The target is a peptidase M15A C-terminal domain-containing protein from an Ignavibacteriales bacterium.

Target sequence: MLENLKNKLDYYKITNFTIDEITMGRIIPEQLLWNILPTIRVLQELRSKYDKPIFIESSYRSPSYNKLVKGKKKSLHLDFNAFDFTVKDKEDLTSLFLQLDIWDKEYHFQFLPKAGSMGIGFYENRFIHLDTRATLKRISPARW

Starting minibinder sequence: MTEVEKKAKELVDEAFKIKDNIELAKKFNRTLDSLDINGEKEVAKLFIKKFLSRIAKLLLGSPIGFRTKDGAVFRFIDNGDPDNVEFKVERN

In silico complex, binder last:
């Protein structure tokens, strides 16, 4: 199951995140496995530019789990298209958020459907939410 | 007891064979994920209720909960009734 995901990660040279980090040990429906690929490609480039560890704190949420944690009904975590991530030096999160926003506006990631393909949530001093929702034909961009 | 109730109880009993709190939380997550894949929504609801009720009974008198790896925090609400335990779920 995850062997196919691992092969795609290797193909796209995702070198700073393991399959275990990306899945966080969750059991993910097979039809959703590919949905994380555009998002991890964005996160990998951010990690390379930042050149310090990025820690994934949330990825896939099952419907029952998402409801339990009071997640949004249409959360991109339900589709395995989203990461909540953080860094050691929380003050750096502001610049990481701004970098993602600039990249999205300037259409830096040509593998995404259009400029403004990403959902980005900024939780000051805690974490950033990142998704590539346009790849799933969701209303984009989104910021919060 | 119904078949749904029997299954939920069995899953909770199986989970609590695990004594390590981190591994117990992982088992909770994976059990819930599997139930959703199998479309067993009612079992999942009862599993959550019974699991958290058992956690609350183990932790009564303590201002504690547990944190999942993805940052959700389960906190027990002490309403004075150990037979009707309430939970607050927060994101960190």
């Amino acid at each position: 199951m995850l062997e196919n995901l691992k092969n795609k990660l290797d193909y796209y040279k995702i070198t700073n995140f393991t399959i275990d980090e990306i899945t966080m040990g969750r059991i993910i429906p097979e039809q959703l496995l590919w949905n994380i690929l555009p998002t991890i490609r964005v996160l990998q480039e951010l990690r390379s530019k930042y050149d310090k560890p990025i820690f994934i704190e949330s990825s896939y949420r099952s419907p029952s789990y998402n409801k339990l944690v009071k997640g949004k009904k249409k959360s991109l975590h339900l589709d395995f298209n989203a990461f909540d991530f953080t860094v050691k030096d929380k003050e750096d999160l502001t610049s990481l958020f701004l970098q993602l926003d600039i990249w999205d506006k300037e259409y830096h990631f040509q593998f995404l459907p259009k400029a403004g393909s990403m959902g980005i949530g900024f939780y000051e001093n805690r974490f950033i939410h990142l998704d590539t929702r346009a790849t799933l034909k969701r209303i984009s961009p989104a910021r919060w | 007891m119904t078949e749904v109730e029997k299954k939920a109880k069995e899953l909770v009993d199986e989970a609590f064979k695990i004594k390590d709190n981190i591994e117990l939380a992982k088992k909770f997550n994976r059990t819930l994920d599997s139930l959703d894949i199998n479309g067993e929504k009612e079992v999942a609801k009862l599993f959550i209720k019974k699991f958290l009720s058992r956690i609350a009974k183990l932790l009564l008198g303590s201002p504690i909960g547990f944190r999942t790896k993805d940052g959700a925090v389960f906190r027990f609400i002490d309403n004075g009734d150990p037979d009707n335990v309430e939970f607050k779920v927060e994101r960190n």

All structures and changes in binding described here are computed predictions, not laboratory measurements.

## Design 1: Asn29Tyr

Asn29, in the binder's second helix, becomes a large aromatic residue. The starting sequence is our first template, the best design so far, and it has no reliable placement on the target, so Asn29 has no assignable partners. The binder bearing Asn29Tyr is predicted to engage the target less tightly than the template does. Its placement is also uncertain, leaving no contacts to explain the loss.

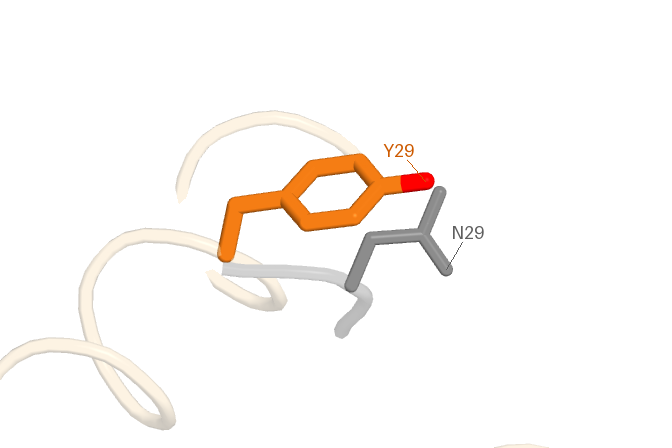
Asn29Tyr, with the old binder laid onto the new pose, the old side chain gray and the new one orange; target residues, blue in close-ups, are too distant to appear. In every panel, a dashed line is a polar contact in that particular model; some don't hold up in repeat predictions, and the text doesn't count them.

## Design 2: Asp36Asn

Further along helix 2, Asp36, also without assignable partners, loses its negative charge but keeps its shape. With Asp36Asn, the prediction is that the binder may well bind the target less avidly. No dependable binding mode emerges. The charge may matter, though no contact here shows why.

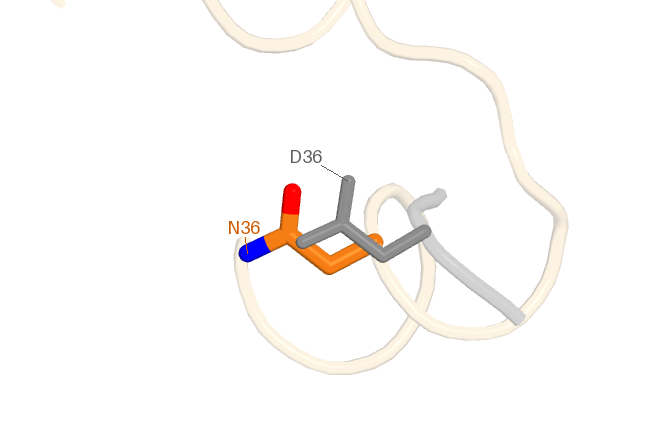
Asp36Asn, with the old binder laid onto the new pose and no target residue near enough to draw.

## Design 3: Asp33Lys

This edit reverses the charge of Asp33 in helix 2, whose neighbours on the target are undefined. Of the two, the template and the Asp33Lys variant, the better predicted binder is the template. The variant finds no settled position either, so the cause stays open.

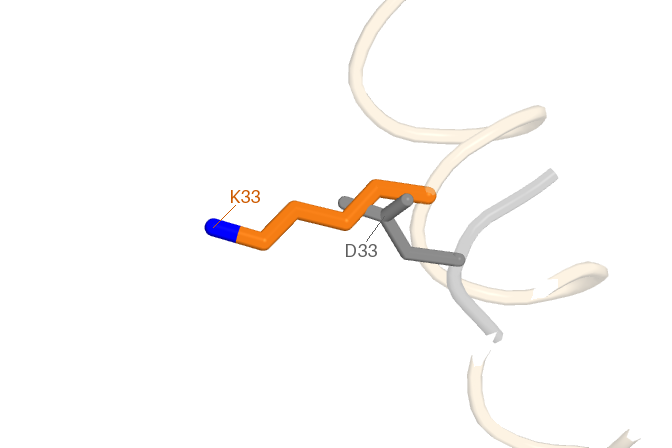
Asp33Lys, with the old binder superposed on the new pose and no target residue in range.

## Design 4: Leu32Asn/Ala44Ser

Two nonpolar binder residues with no established contacts turn polar: Leu32 in helix 2 and Ala44 in helix 3. The variant's affinity for the target is estimated to be lower than that of the template. The complex remains uncertain, and the effects of the two edits cannot be separated.

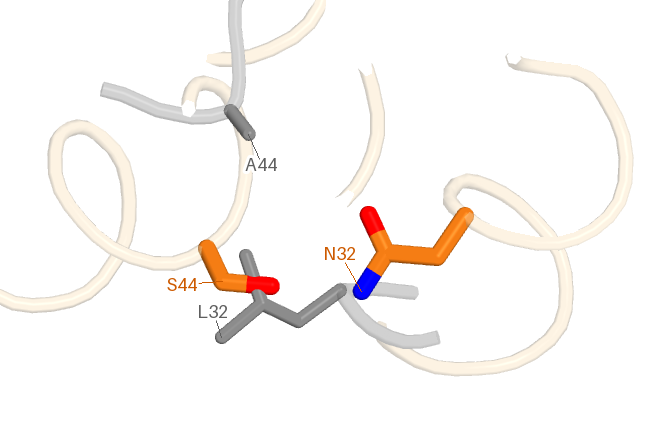
Leu32Asn/Ala44Ser, with the old binder laid onto the new pose and no target residue close enough to show.

## Design 5: Leu32Ala

Here the binder's Leu32 changes alone, its side chain trimmed to a methyl group. The binder bearing Leu32Ala is modelled as engaging the target less tightly than the template does. There are no trustworthy contacts to read, although both designs that remove this leucine do worse, which suggests its hydrophobic bulk is useful.

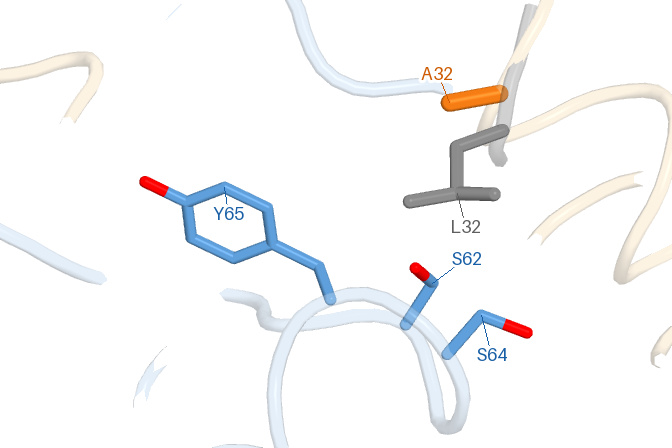
Leu32Ala, with target Ser62, Ser64 and Tyr65.

## Design 6: Asn29Phe

The binder's Asn29, still without defined partners, becomes phenylalanine, an aromatic without tyrosine's hydroxyl. With Asn29Phe, the binder is expected to bind the target less avidly. Again it has no clear docking position. Neither ring helps on this template, so the hydroxyl alone is unlikely to explain design 1.

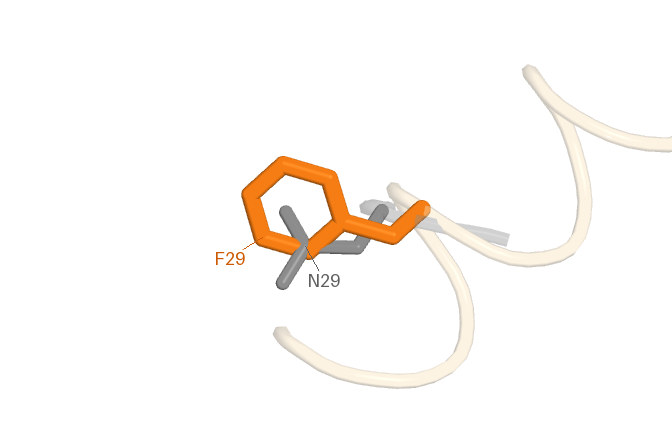
Asn29Phe, with the old binder superposed on the new pose and no target residue within drawing distance.

## Design 7: Ala72Val

Ala72, in the binder's second strand and with no contacts that can be assigned, gains a branched side chain. Of the two, the template and the Ala72Val variant, the better predicted binder is the variant.

The binder now has a credible position, with Val72 grazing target Tyr65. So light a contact hardly explains the gain. Valine favours strands, and it may also steady the binder's sheet. Ala72Val is carried forward into the template.

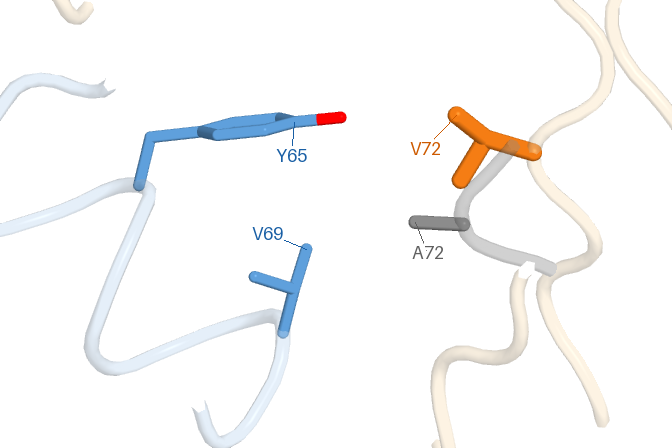
Ala72Val, with target Tyr65 and Val69.

## Design 8: Asn29Leu

In the new template, the binder's Asn29 rests against target Arg26, and this edit makes it leucine. The Asn29Leu variant's affinity for the target is estimated to be higher than that of the template.

Leu29 keeps the contact with target Arg26 and also reaches Tyr65, while binder Leu32 loses its contact with target Ser64. Leucine plausibly suits the arginine's hydrocarbon stem and the tyrosine's ring. The aromatics tried here may have been too bulky, but they were tested without Val72, so the comparison is imperfect. Asn29Leu joins the template.

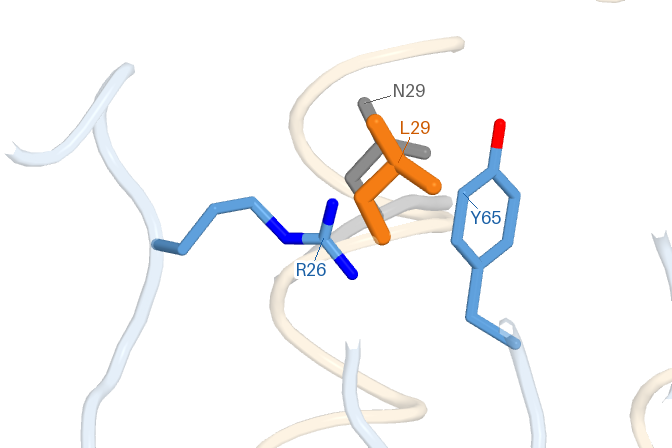
Asn29Leu, with target Arg26 and Tyr65.

## Design 9: Asp33Glu/Ala44Phe

Both binder side chains grow. Asp33 lies against target Arg26 and Ile27, forms a salt bridge with that arginine, and hydrogen-bonds to the target's Ser62 and Ile27 backbone. Ala44 only brushes target Ser64. The binder bearing Asp33Glu/Ala44Phe is predicted to engage the target far less tightly than the template does.

It no longer docks reliably. Glutamate keeps the charge but may carry it beyond its partners, and phenylalanine may not fit where alanine sat. Either edit could be responsible, and neither is kept.

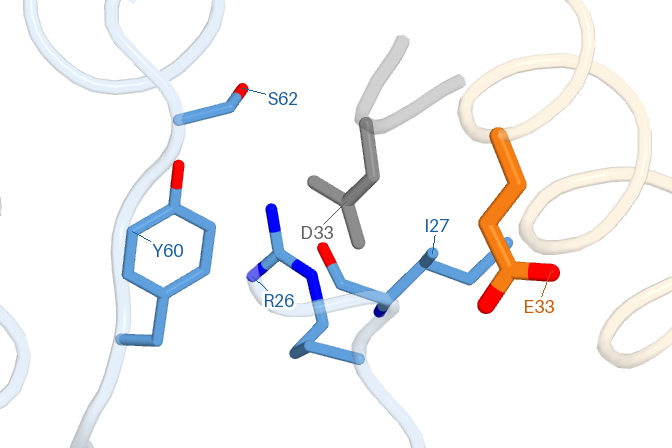
Asp33Glu, with the variant laid onto the earlier design's pose beside target Arg26, Ile27, Tyr60 and Ser62.

## Design 10: Lys69Pro

Proline replaces Lys69, a binder loop residue in glancing contact with target Met24 and Glu57. With Lys69Pro, the prediction is that the binder may well bind the target far more avidly.

Pro69 touches the same residues just as lightly, but new packing appears elsewhere: binder Phe28 meets target Tyr65, and binder Phe87 meets target Leu68. Proline restricts the backbone, so a likely reading is that a stiffer loop seats the whole binding face better. The variant becomes the template.

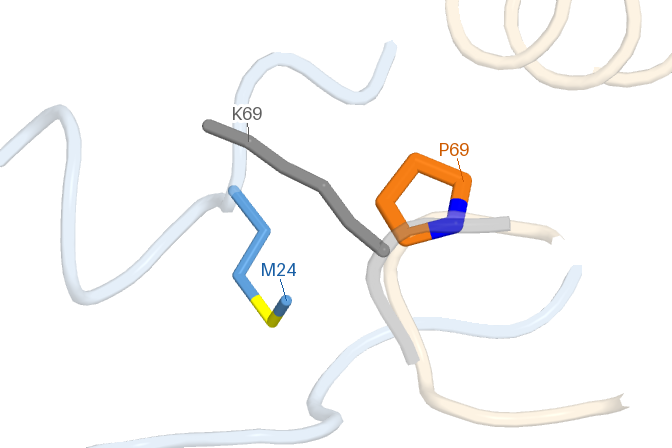
Lys69Pro, with target Met24.

## Design 11: Leu29Ser/Asp36Gly

Two residues of helix 2 shrink. Leu29 leans on target Arg26 and Tyr65. Asp36 nestles against target Ser62, Pro63 and Ser64, hydrogen-bonding to both serines and to the Ser64 backbone. Of the two, the template and the Leu29Ser/Asp36Gly variant, the better predicted binder is the template, by a wide margin.

The variant's position on the target becomes uncertain. It gives up both a hydrophobic contact and a polar anchor, and glycine may loosen the helix, but the share of each is unknown.

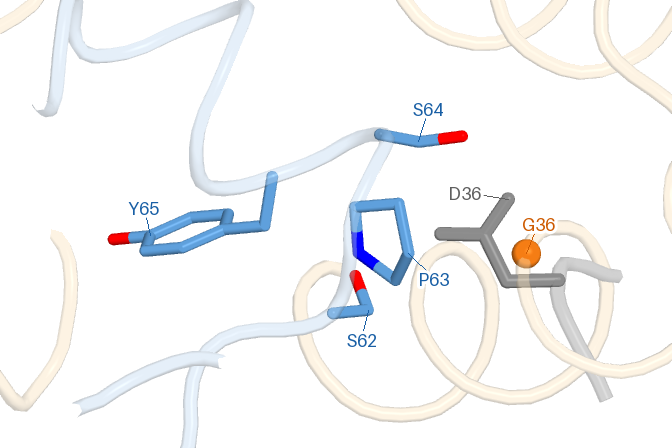
Asp36Gly, with target Ser62, Pro63, Ser64 and Tyr65.

## Design 12: Ser53Asn

Ser53, in binder helix 3, has no lasting contact with the target and becomes a somewhat larger polar residue. The Ser53Asn variant's affinity is estimated to be close to that of the template. Asn53 finds no consistent partner either, which probably explains the neutral result. The template keeps serine.

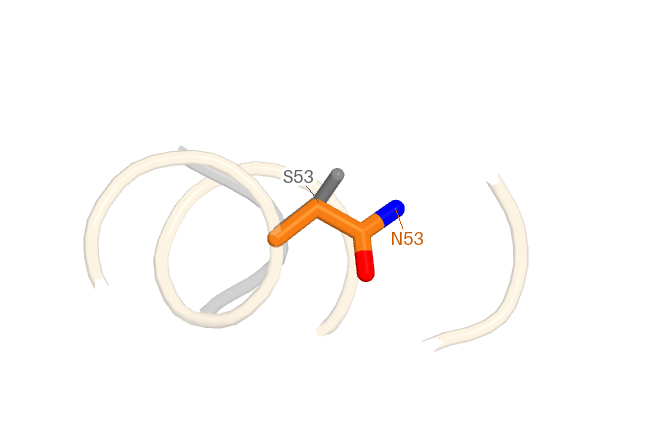
Ser53Asn, with no target residue near enough to draw.

## Design 13: Asp36Leu

The binder's Asp36, hydrogen-bonded to target Ser62 and Ser64 and touching Pro63, now changes alone to a nonpolar residue of similar shape. The binder bearing Asp36Leu is computed to engage the target far less tightly than the template does.

The defined binding mode is lost. These target residues lie at the start of a helix, where exposed backbone NH groups and serine hydroxyls suit a carboxylate. Leucine's side chain cannot accept their hydrogen bonds. A preference for the charged acceptor would also fit the losses in the asparagine and glycine designs.

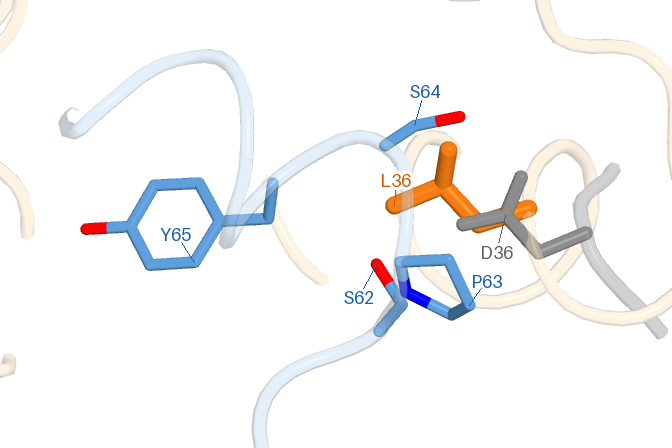
Asp36Leu, with the variant laid onto the earlier design's pose beside target Ser62, Pro63, Ser64 and Tyr65.

## Design 14: Lys26Arg/Phe87Tyr

Two conservative edits come together. Binder Lys26, in helix 2, has no persistent target partner, while Phe87, in strand 3, sits against target Leu68. With Lys26Arg/Phe87Tyr, the binder is expected to bind the target more avidly.

Tyr87 keeps the packing on target Leu68, and the binder's new Arg26 makes no stable contact with the target. The contacts do not explain the gain, and neither edit can be credited alone. Both enter the template.

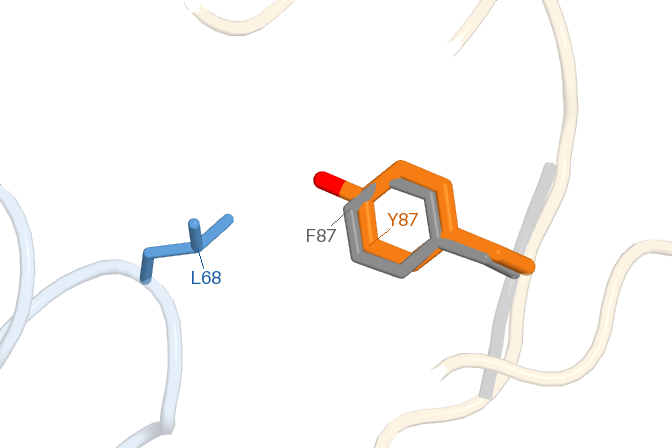
Phe87Tyr, with target Leu68.

## Design 15: Phe74Ala

Phe74, in binder strand 2, also presses on target Leu68, and this edit removes its ring. Of the two, the template and the Phe74Ala variant, the template is predicted to be much the better binder.

Ala74 has no regular contact with the target, and binder Phe28 comes away from target Tyr65. The ring probably both covers target Leu68 and supports the surrounding hydrophobic cluster.

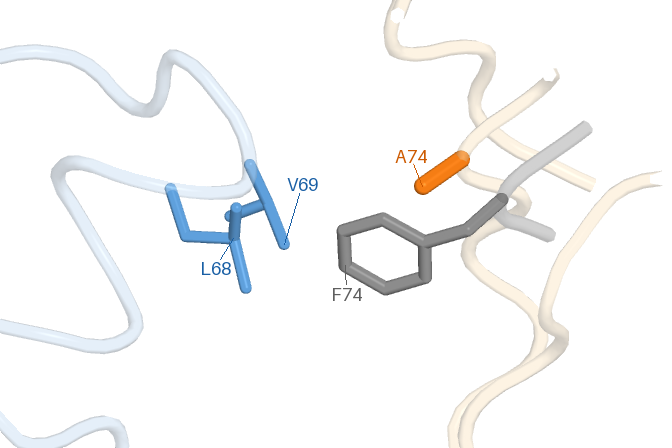
Phe74Ala, with target Leu68 and Val69.

## Design 16: Ala44Leu/Phe74Tyr

Binder Ala44, which skims target Ser64, grows to leucine, and Phe74, against target Leu68, gains a hydroxyl. The variant's affinity for the target is estimated to be far lower than that of the template.

Leu44 now packs against target Ser64 and Tyr74 still meets Leu68, yet binder Phe28 and Thr68 both lose their packing on target Tyr65. Extra bulk at 44 might push the surfaces apart, or a hydroxyl at 74 might be costly to bury. The design cannot distinguish these, and both edits are dropped.

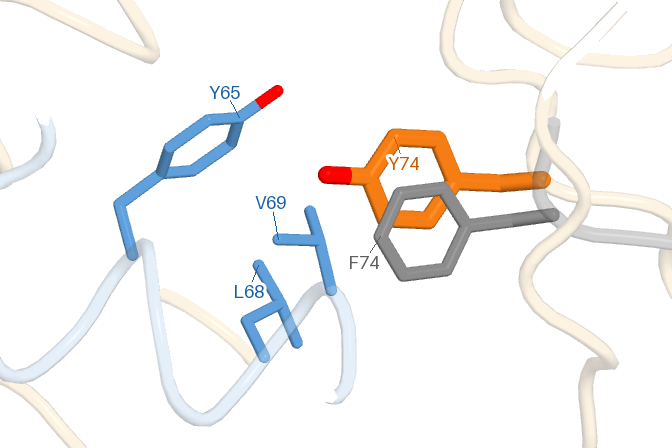
Phe74Tyr, with target Tyr65, Leu68 and Val69.

## Design 17: Phe74His

The binder's Phe74, on target Leu68, is exchanged alone for a smaller, more polar ring. The binder bearing Phe74His is predicted to engage the target far less tightly than the template does.

His74 makes only faint contact with target Tyr65, Leu68 and Val69. Binder Leu52 gains packing on target Leu68, but packing is lost between binder Thr68 and target Tyr65, and between binder Asp70 and target Ser58. Together with the alanine and tyrosine designs, this suggests that position 74 needs both size and a nonpolar surface.

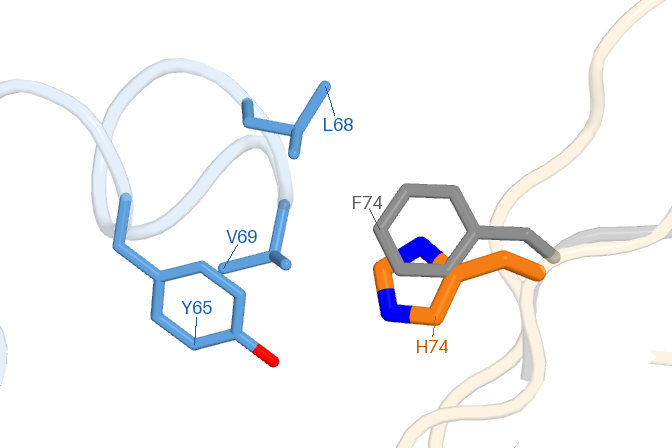
Phe74His, with target Tyr65, Leu68 and Val69.

## The final design

The best design is design 14, which carries Lys26Arg/Asn29Leu/Lys69Pro/Ala72Val/Phe87Tyr. It is predicted to bind far better than the starting sequence, and its interface is modelled with confidence.

Final sequence: MTEVEKKAKELVDEAFKIKDNIELARKFLRTLDSLDINGEKEVAKLFIKKFLSRIAKLLLGSPIGFRTPDGVVFRFIDNGDPDNVEYKVERN

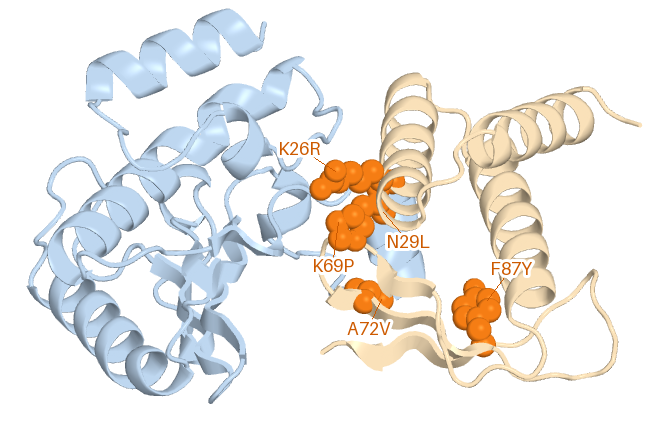
The whole final complex, with the target pale blue, the binder pale orange and the side chains that differ from the start as orange spheres.

## What this target wants

The predictions favour a hydrophobic surface around the target helix bearing Tyr65, Leu68 and Val69. Binder Phe28, Leu29 and Leu32 cover the tyrosine, while Thr68 and Asp70 hydrogen-bond to it. Binder Phe28, Ile48, Phe74 and Tyr87 surround the leucine, and Val72 and Val89 meet the valine. Single edits support leucine at binder position 29, valine at 72 and phenylalanine at 74, along with proline at 69, which probably acts through loop shape.

They also favour short acidic side chains on helix 2. Binder Asp33 pairs with target Arg26 and the Ile27 backbone, and binder Asp36 holds target Ser62 and Ser64. A salt bridge from binder Arg91 to target Asp84 appears too, though no edit tests it.

The predictions argue against replacing either helix 2 aspartate, trimming Leu32, or making position 74 smaller or more polar. Bulk at binder position 44 is suspect as well, although it is only ever tried alongside another edit.